Editing a nanobody against an HTH crp-type domain-containing protein

The starting design is a 124-residue nanobody (VHH) set against an HTH crp-type domain-containing protein from Eubacteriales, of which the sequence shown may be a single domain.

Target sequence: MLNIVSMKNISLTQKIEFTSKRTTREKLLAYLATEAKKSGSSHFCIPFNRQELADYLSVERSAMSAELSKLRDDGVLKFHKNQFDLL

Starting nanobody: QVQLQQSGGGLVQAGGSLRLSCAASGRTSSIHNMGWFRQAPGKEREFVGGIRLIVDFPTYADSVRGRFTISRDDAKATVYLQMNSLKPEDTAVYYCATISRGGRPDREEDADIWGQGTQVTVSS

Structure prediction before any mutation:
Amino acid sequence: MLNIVSMKNISLTQKIEFTSKRTTREKLLAYLATEAKKSGSSHFCIPFNRQELADYLSVERSAMSAELSKLRDDGVLKFHKNQFDLL
Amino acid sequence: QVQLQQSGGGLVQAGGSLRLSCAASGRTSSIHNMGWFRQAPGKEREFVGGIRLIVDFPTYADSVRGRFTISRDDAKATVYLQMNSLKPEDTAVYYCATISRGGRPDREEDADIWGQGTQVTVSS
């Protein structure tokens, strides 16, 4: 897969691979996408409570909760406890 | 506003493949979900497949599952429908559409902006 950094005179693929941002939002979305694909459904459960998930993703729990609230408010997903619905 | 430009399509023999493109322009960051629909002559438009873009989660109608694949190129704001192992019954006009916020990609009534349509004809 080719990743491109916007700087003019460098190998963009290598820069993106070494400096890729992995924000709390990006880690969270990547995880939820993987779980949805494993379940084959837009409605699924995860095997973690919020603290366990934050630890698993190596993110701050408060930041993760804020991102979940933003995703819900944007109409991207719903959740209750460990159950998620992709909208 | 968002506009959708479709390309691809055409005539292919059974067993063949085609890739349809749906390129979005305008405020593309507002697009959360995209759907693909098709309408054969004399039939109602039916769901083919869709994708929830933020979560990167595709879904497919049973009739095309395993044969059709949705992919995307975010740099081009384009969604693709790769159609493999085509059958004569896949002959139809294919449409891409954005899905209203909170809507489902598999519900035609939730579609907001439609592409212009692309004819796919599969000869046996």

Numbering runs sequentially along each chain and follows no antibody scheme. Every complex here is a computed model, and every outcome is a prediction rather than a measurement.

The binder starts out meeting the target mainly through CDR2. Its Arg52 hydrogen-bonds to the backbone of target Leu86 and Leu87, at the end of the chain, and rests against Leu86. Binder Ile54 lies on target Leu29 and Val76, Val55 on Leu86, and Phe57 across Ala36, Lys37, Ser41, Ser42 and Leu86. From CDR3, Arg101 hydrogen-bonds to the backbone of target Asp74.

Each round edits the binder and compares the result with the incumbent, the best design so far, which at first is the starting design.

Round 1. What does R52I/F57L do to binding?

Prediction: It impairs binding, and the starting design stays. The variant has no reliable modelled pose. Isoleucine cannot make the side-chain hydrogen bonds of Arg52, and leucine offers less surface than Phe57 to the patch around target Ala36 and Leu86. Either loss could matter, and this pair does not separate them.

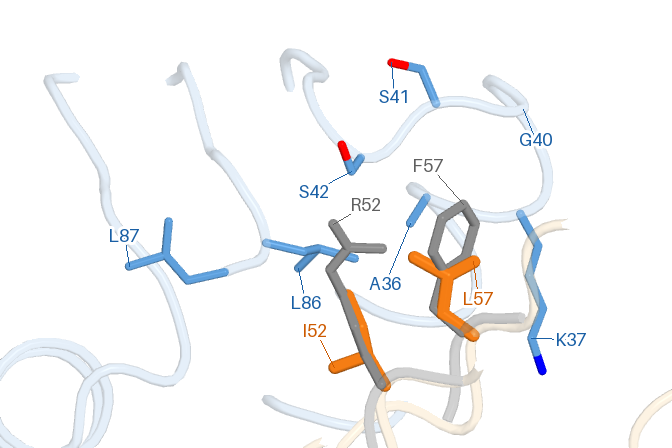
R52I/F57L overlaid on the earlier pose near target Ala36, Leu86 and Leu87, with old side chains gray, new ones orange and target residues blue. Dashes in these pictures mark polar contacts in a single prediction; the description keeps to bonds found in a majority of the models.

Round 2. How does I54G change affinity for the target?

Prediction: It probably lowers it, so the edit is dropped. Binder Ile54 covers the nonpolar side chains of target Leu29 and Val76. Glycine leaves nothing to cover them and makes the loop more flexible, which may be why the model finds no convincing placement.

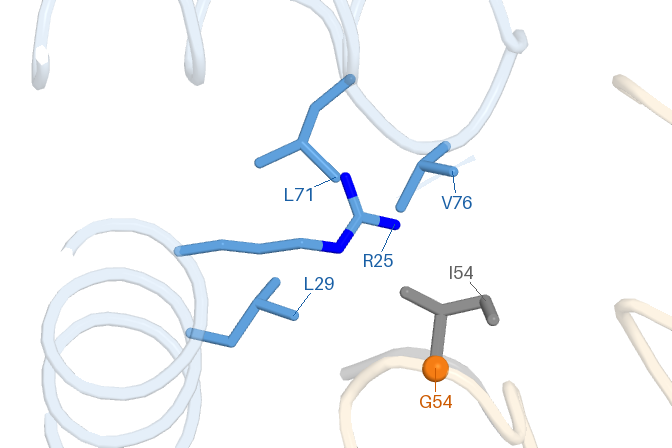
I54G overlaid on the earlier pose, with target Arg25, Leu29, Leu71 and Val76.

Round 3. In which direction, if any, does binding move with D56F/F57Y?

Prediction: Sharply upward, and this variant becomes the incumbent. Tyr57 keeps most of the old ring's contacts, apart from target Lys37, and adds hydrogen bonds to the backbone of Gly40 and Ser41. At binder position 56, an aspartate grazing target Lys37 gives way to a phenylalanine grazing Ala33, and neighbouring Val55 gains contact with target Leu32. The new hydrogen bonds and the removal of a charge beside a nonpolar patch are both plausible contributors.

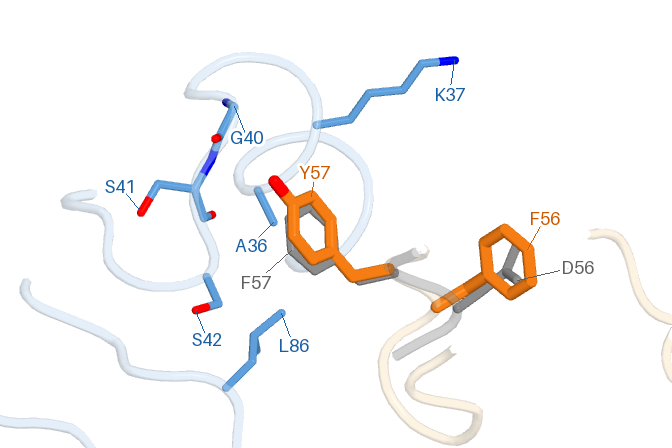
D56F/F57Y with target Ala36, Lys37, Gly40, Ser41, Ser42 and Leu86.

Round 4. Is complex formation favoured or disfavoured by R52I/I54R?

Prediction: Strongly disfavoured, leaving the incumbent in place. No dependable pose emerges. Binder position 52 loses its hydrogen bond to the backbone of target Leu87, while position 54 brings a charge to the greasy surface of Leu29 and Val76. The loop still has an arginine and an isoleucine, but each seems to face the wrong kind of partner.

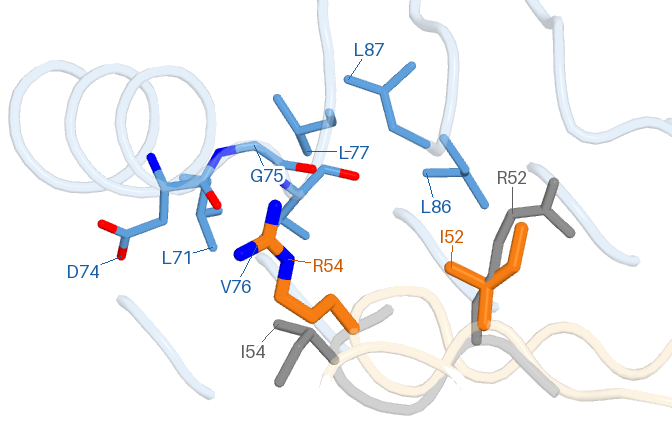
R52I/I54R overlaid on the earlier pose, with target Asp74, Val76, Leu86 and Leu87.

Round 5. How does D106E stack up against the incumbent on binding?

Prediction: Ahead of it, and the edit is carried forward. Neither aspartate nor glutamate at this CDR3 position keeps up any contact with the target. Elsewhere, binder Arg52 now rests on target Leu87, Tyr57 reaches Lys37, and Arg104 comes near the like-charged Lys78. The longer side chain may shift the loop, but its own contacts do not explain the gain.

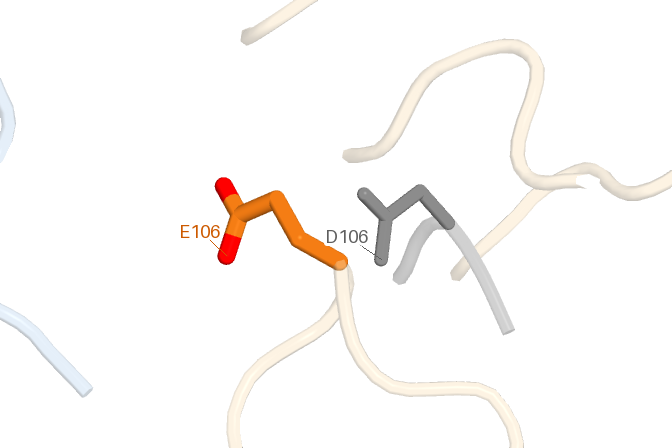
D106E, with no target residue near enough to draw.

Round 6. What effect does Y57K/R101G have on binding?

Prediction: It severely impairs binding and is discarded. The model cannot place this binder with confidence. Lysine replaces the broad Tyr57 ring with a flexible positive chain close to target Lys37. Glycine removes the side chain of Arg101, which in the incumbent forms a salt bridge with target Asp74 and a hydrogen bond to the Asp73 backbone. The blame cannot be divided between them.

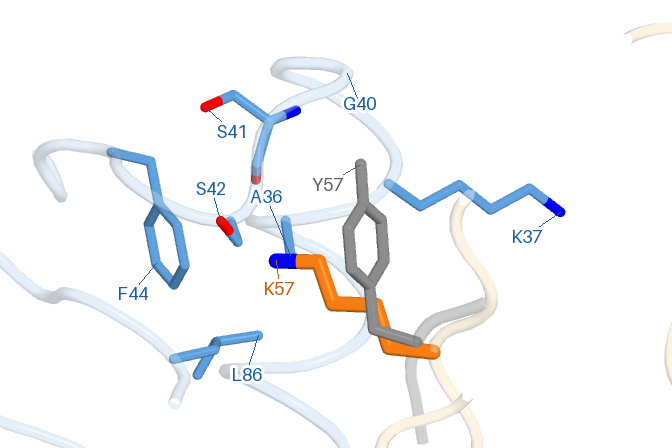
Y57K overlaid on the earlier pose, with target Ala36, Lys37, Ser41, Phe44 and Leu86.

Round 7. What happens to affinity with F56D/G103V?

Prediction: It probably falls a long way, and the incumbent holds. Asp56 loses the light touch of Phe56 on target Ala33, while Val103 in CDR3 only brushes target Leu87, as glycine does. The larger changes lie elsewhere: binder His32 leaves target Val76, Asn33 loses its hydrogen bond to the Leu87 backbone, and Val55 leaves Leu32. The restored charge or a less pliable CDR3 could be disturbing the fit.

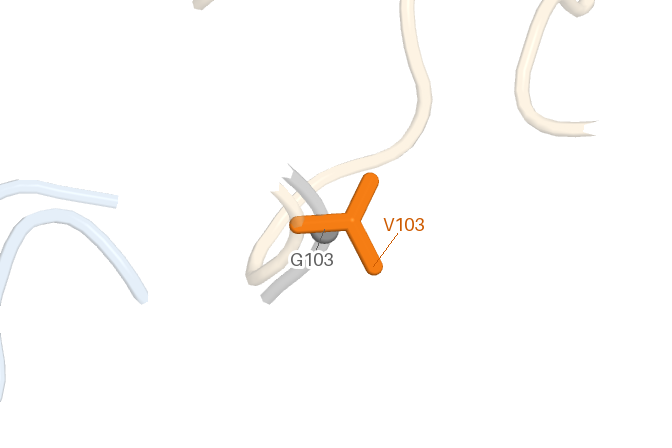
G103V, with no target residue close enough to be shown.

Round 8. Which way, if at all, does Y57D shift binding?

Prediction: Steeply downward, so Tyr57 stays. This edit alone leaves the complex without a trustworthy pose. Aspartate might seem a partner for target Lys37, but it is short, costly to strip of water, and unable to span the surface from Ala36 to Leu86. The site appears to value a broad ring over an opposite charge.

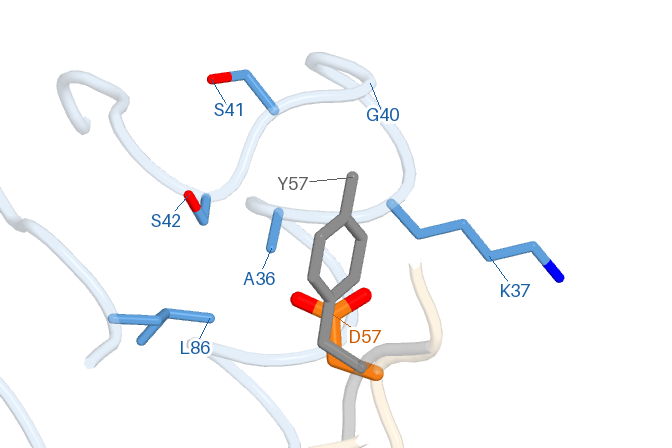
Y57D overlaid on the earlier pose, with target Ala36, Lys37, Gly40, Ser41, Ser42 and Leu86.

Round 9. Does R52K favour or disfavour complex formation?

Prediction: It strongly disfavours it and is not kept. Lys52 still lies against target Leu86 and Leu87, but the hydrogen bonds to their backbone vanish. Binder His32 also loses target Val76, and Tyr57 loses Lys37. Since the positive charge is preserved, the likely missing ingredient is arginine's flat guanidinium group, which can donate hydrogen bonds in several directions at once.

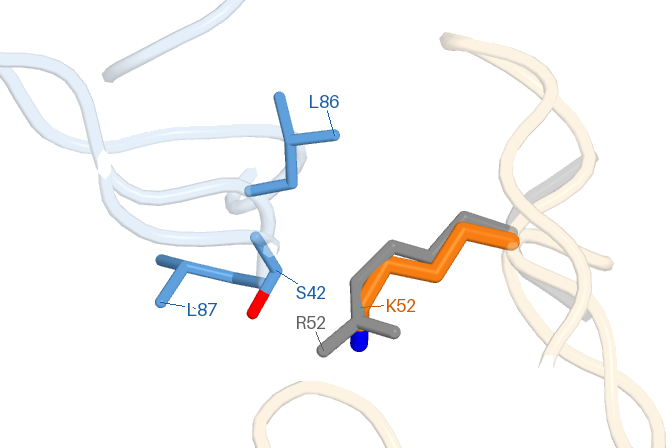
R52K with target Ser42, Leu86 and Leu87.

Round 10. Where does G102D stand on binding relative to the incumbent?

Prediction: Far behind it, so Gly102 remains. Both residues only skim target Gly75 and Leu87, but with aspartate, binder Arg104 loses its contact with Leu87 and moves away from Lys78. A negative charge here may disturb CDR3 or sit poorly near the target's chain end, though the contacts hardly account for so large a drop.

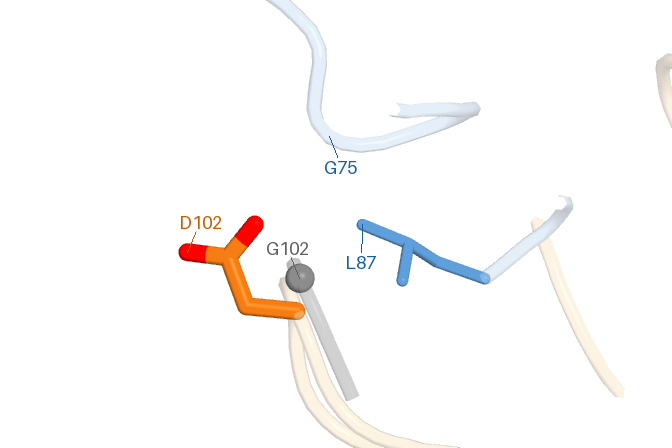
G102D with target Gly75 and Leu87.

Round 11. What does H32F do to the nanobody's binding?

Prediction: It weakens binding, and His32 is retained. In CDR1, histidine rests on target Val76, whereas phenylalanine touches both Val76 and Asp74. The extra contact sets a nonpolar ring against an acidic residue, probably a poor match, and binder Arg104 again comes off target Leu87. Touching more of the target need not help.

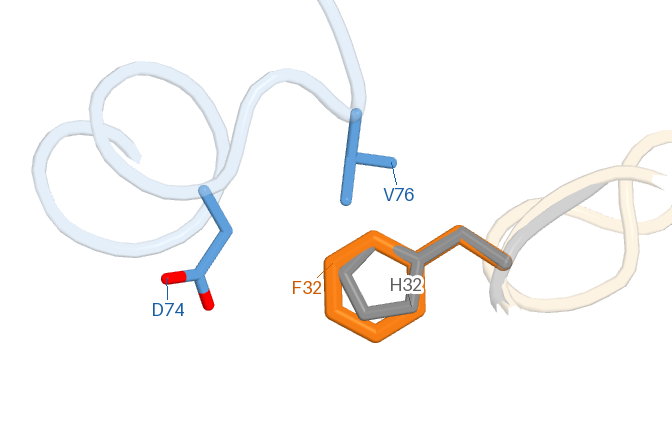
H32F with target Asp74 and Val76.

Round 12. How does R104W alter affinity?

Prediction: It probably lowers it greatly, and the incumbent is unchanged. Binder Arg104 forms a salt bridge with target Asp85, hydrogen-bonds to the Leu86 backbone and lies against Leu87, which seems to outweigh its nearness to Lys78. Tryptophan cannot supply the salt bridge and may be too bulky for the spot, and no settled pose is found.

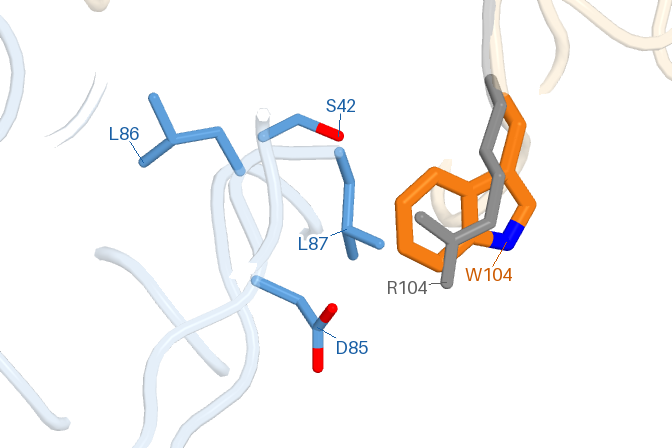
R104W with target Ser42, Asp85, Leu86 and Leu87.

Round 13. In which direction, if any, does P58T move binding?

Prediction: Upward, and the variant takes over as incumbent. Neither Pro58 nor Thr58 has a lasting contact with the target, and the one change noted is that binder His32 leaves target Val76. The contacts therefore offer no explanation. Replacing proline may relax the backbone next to Tyr57, but that is conjecture.

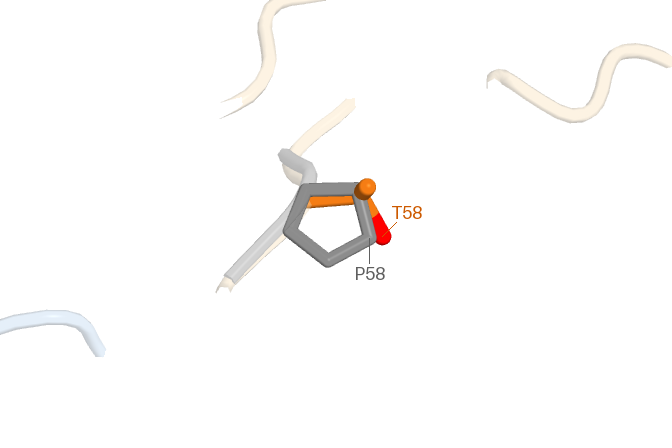
P58T, with no target residue within drawing range.

Round 14. Is the complex favoured or disfavoured by I54R/F56D?

Prediction: Heavily disfavoured, and both edits are dropped. The modelled binder has no clear resting place. Two nonpolar CDR2 residues become charged, one facing target Leu29 and Val76 and the other beside Ala33. Each edit has already appeared in a losing pair, which suggests that charge is unwelcome here, although neither is tested alone.

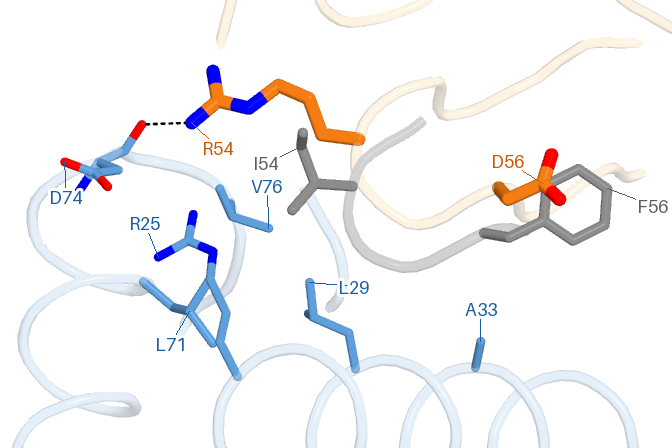
I54R/F56D with target Arg25, Leu29, Ala33, Leu71, Asp74 and Val76.

Round 15. How does R104I compare with the incumbent on binding?

Prediction: Behind it, so Arg104 stays. Isoleucine settles against target Leu87 and removes the like-charge pairing with Lys78, while binder Arg101 gains a hydrogen bond to the backbone of target Asp73. These apparently do not repay the lost Asp85 salt bridge and Leu86 hydrogen bond. The setback is milder than with tryptophan, perhaps because the smaller residue fits.

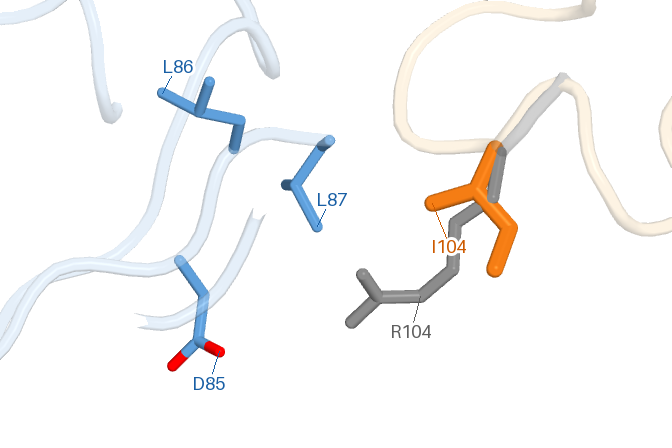
R104I with target Asp85, Leu86 and Leu87.

Round 16. What effect does F56W have on binding?

Prediction: It impairs binding, and Phe56 is kept. Tryptophan makes the same glancing contact with target Ala33 as phenylalanine, so the larger ring finds no new partner. The contacts do not show why it does worse.

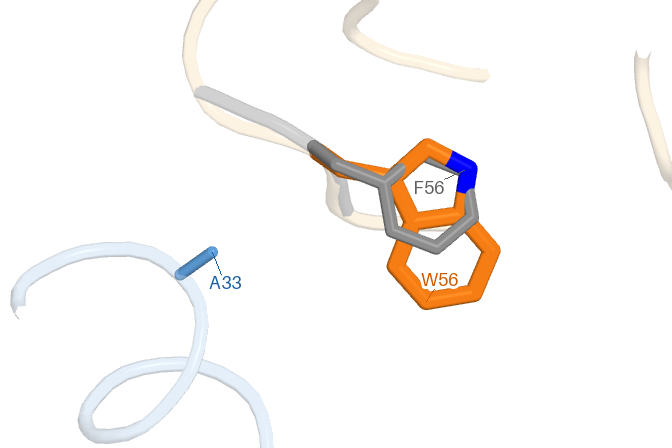
F56W with target Ala33.

Round 17. How does F56T/Y57F change affinity?

Prediction: It probably leaves it about the same, and the incumbent stays. Thr56 grazes target Ala33 just as Phe56 does. Phe57 gives up the hydrogen bonds to the backbone of target Gly40 and Ser41, but lies against both residues as well as Ala36, Lys37, Ser42 and Leu86. Unless the edits offset each other, neither a ring at 56 nor a hydroxyl at 57 is essential. That hints that the gain in round 3 owes much to removing Asp56.

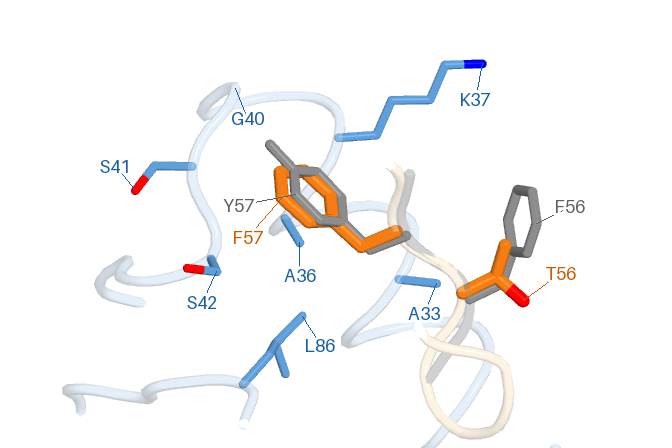
F56T/Y57F with target Ala33, Ala36, Lys37, Gly40, Ser41, Ser42 and Leu86.

Round 18. Which way, if at all, does binding go with G102S?

Prediction: No clear change in either direction, so the edit is not adopted. Serine brushes target Gly75 and Leu87 as glycine does, and binder Arg101 picks up a hydrogen bond to the backbone of target Asp73. Since a small neutral side chain is tolerated, the trouble with Asp102 is more likely its charge or size than the loss of glycine.

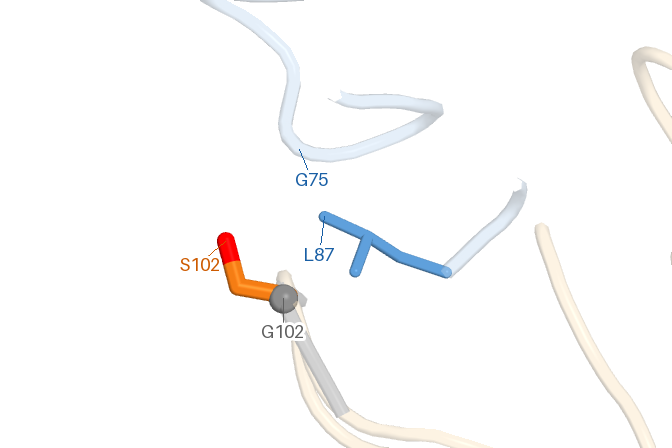
G102S with target Gly75 and Leu87.

Round 19. Does R52T favour or disfavour formation of the complex?

Prediction: It strongly disfavours it, and Arg52 remains. Threonine only just reaches target Leu86 and Leu87 and makes neither backbone hydrogen bond, and binder Arg104 loses its own bond to Leu86. New contacts from binder His32 and Arg101 to target Asp74 do not make up the difference. As with lysine, the loss points to arginine's combination of reach and hydrogen bonding.

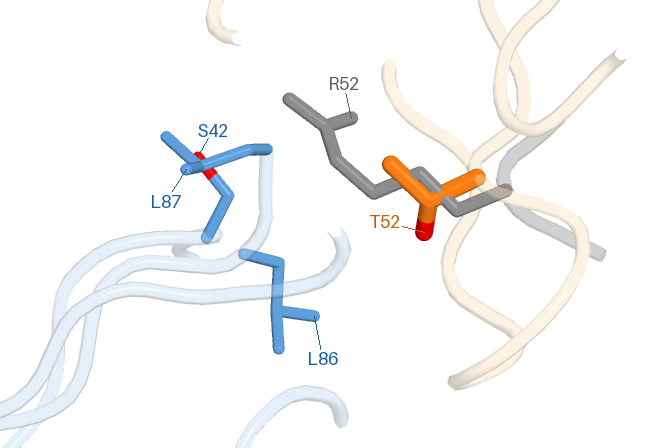
R52T with target Ser42, Leu86 and Leu87.

The best design overall is the incumbent from round 13, which carries D56F/F57Y/P58T/D106E. It is predicted to bind far better than the starting design, and its interface is modelled with confidence.

Final nanobody: QVQLQQSGGGLVQAGGSLRLSCAASGRTSSIHNMGWFRQAPGKEREFVGGIRLIVFYTTYADSVRGRFTISRDDAKATVYLQMNSLKPEDTAVYYCATISRGGRPEREEDADIWGQGTQVTVSS

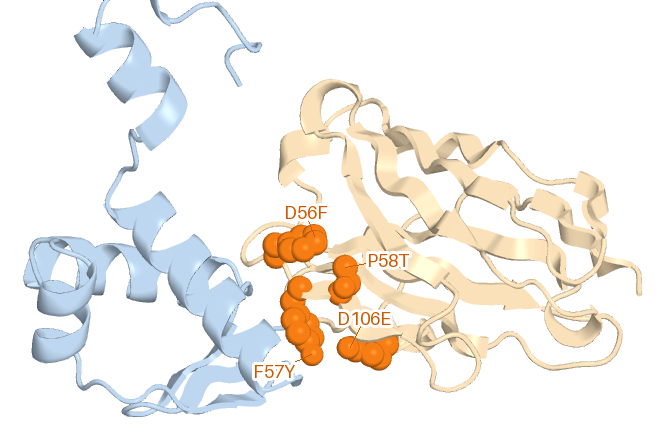
The whole final complex, with the target pale blue, the binder pale orange and the side chains that differ from the start as orange spheres.

What does this target want from a binder? The predictions favour a polar grip on the end of its chain. Binder Arg52 hydrogen-bonds to the backbone of target Leu86 and Leu87, Asn33 adds a bond to the Leu87 backbone, and Arg104 pairs with Asp85 while bonding to the Leu86 backbone. Both arginines outperform every replacement tried, including lysine at 52.

Beside that grip, the models favour nonpolar cover from CDR2: Ile54 on target Leu29 and Val76, and Val55 on Leu32, Ala33 and Leu86. Position 57 does best with an aromatic ring across target Ala36, Ser41, Ser42 and Leu86, either tyrosine or, alongside Thr56, phenylalanine. Position 56 appears to suit an uncharged residue smaller than tryptophan, and 102 a small neutral one. Thr58 and Glu106 help in the models without steady target contact, for reasons that remain unclear.

The predictions argue against glycine at 54, aspartate at 57 or 102, and phenylalanine at 32. On the weaker evidence of paired edits, they also argue against arginine at 54, aspartate at 56 and lysine at 57.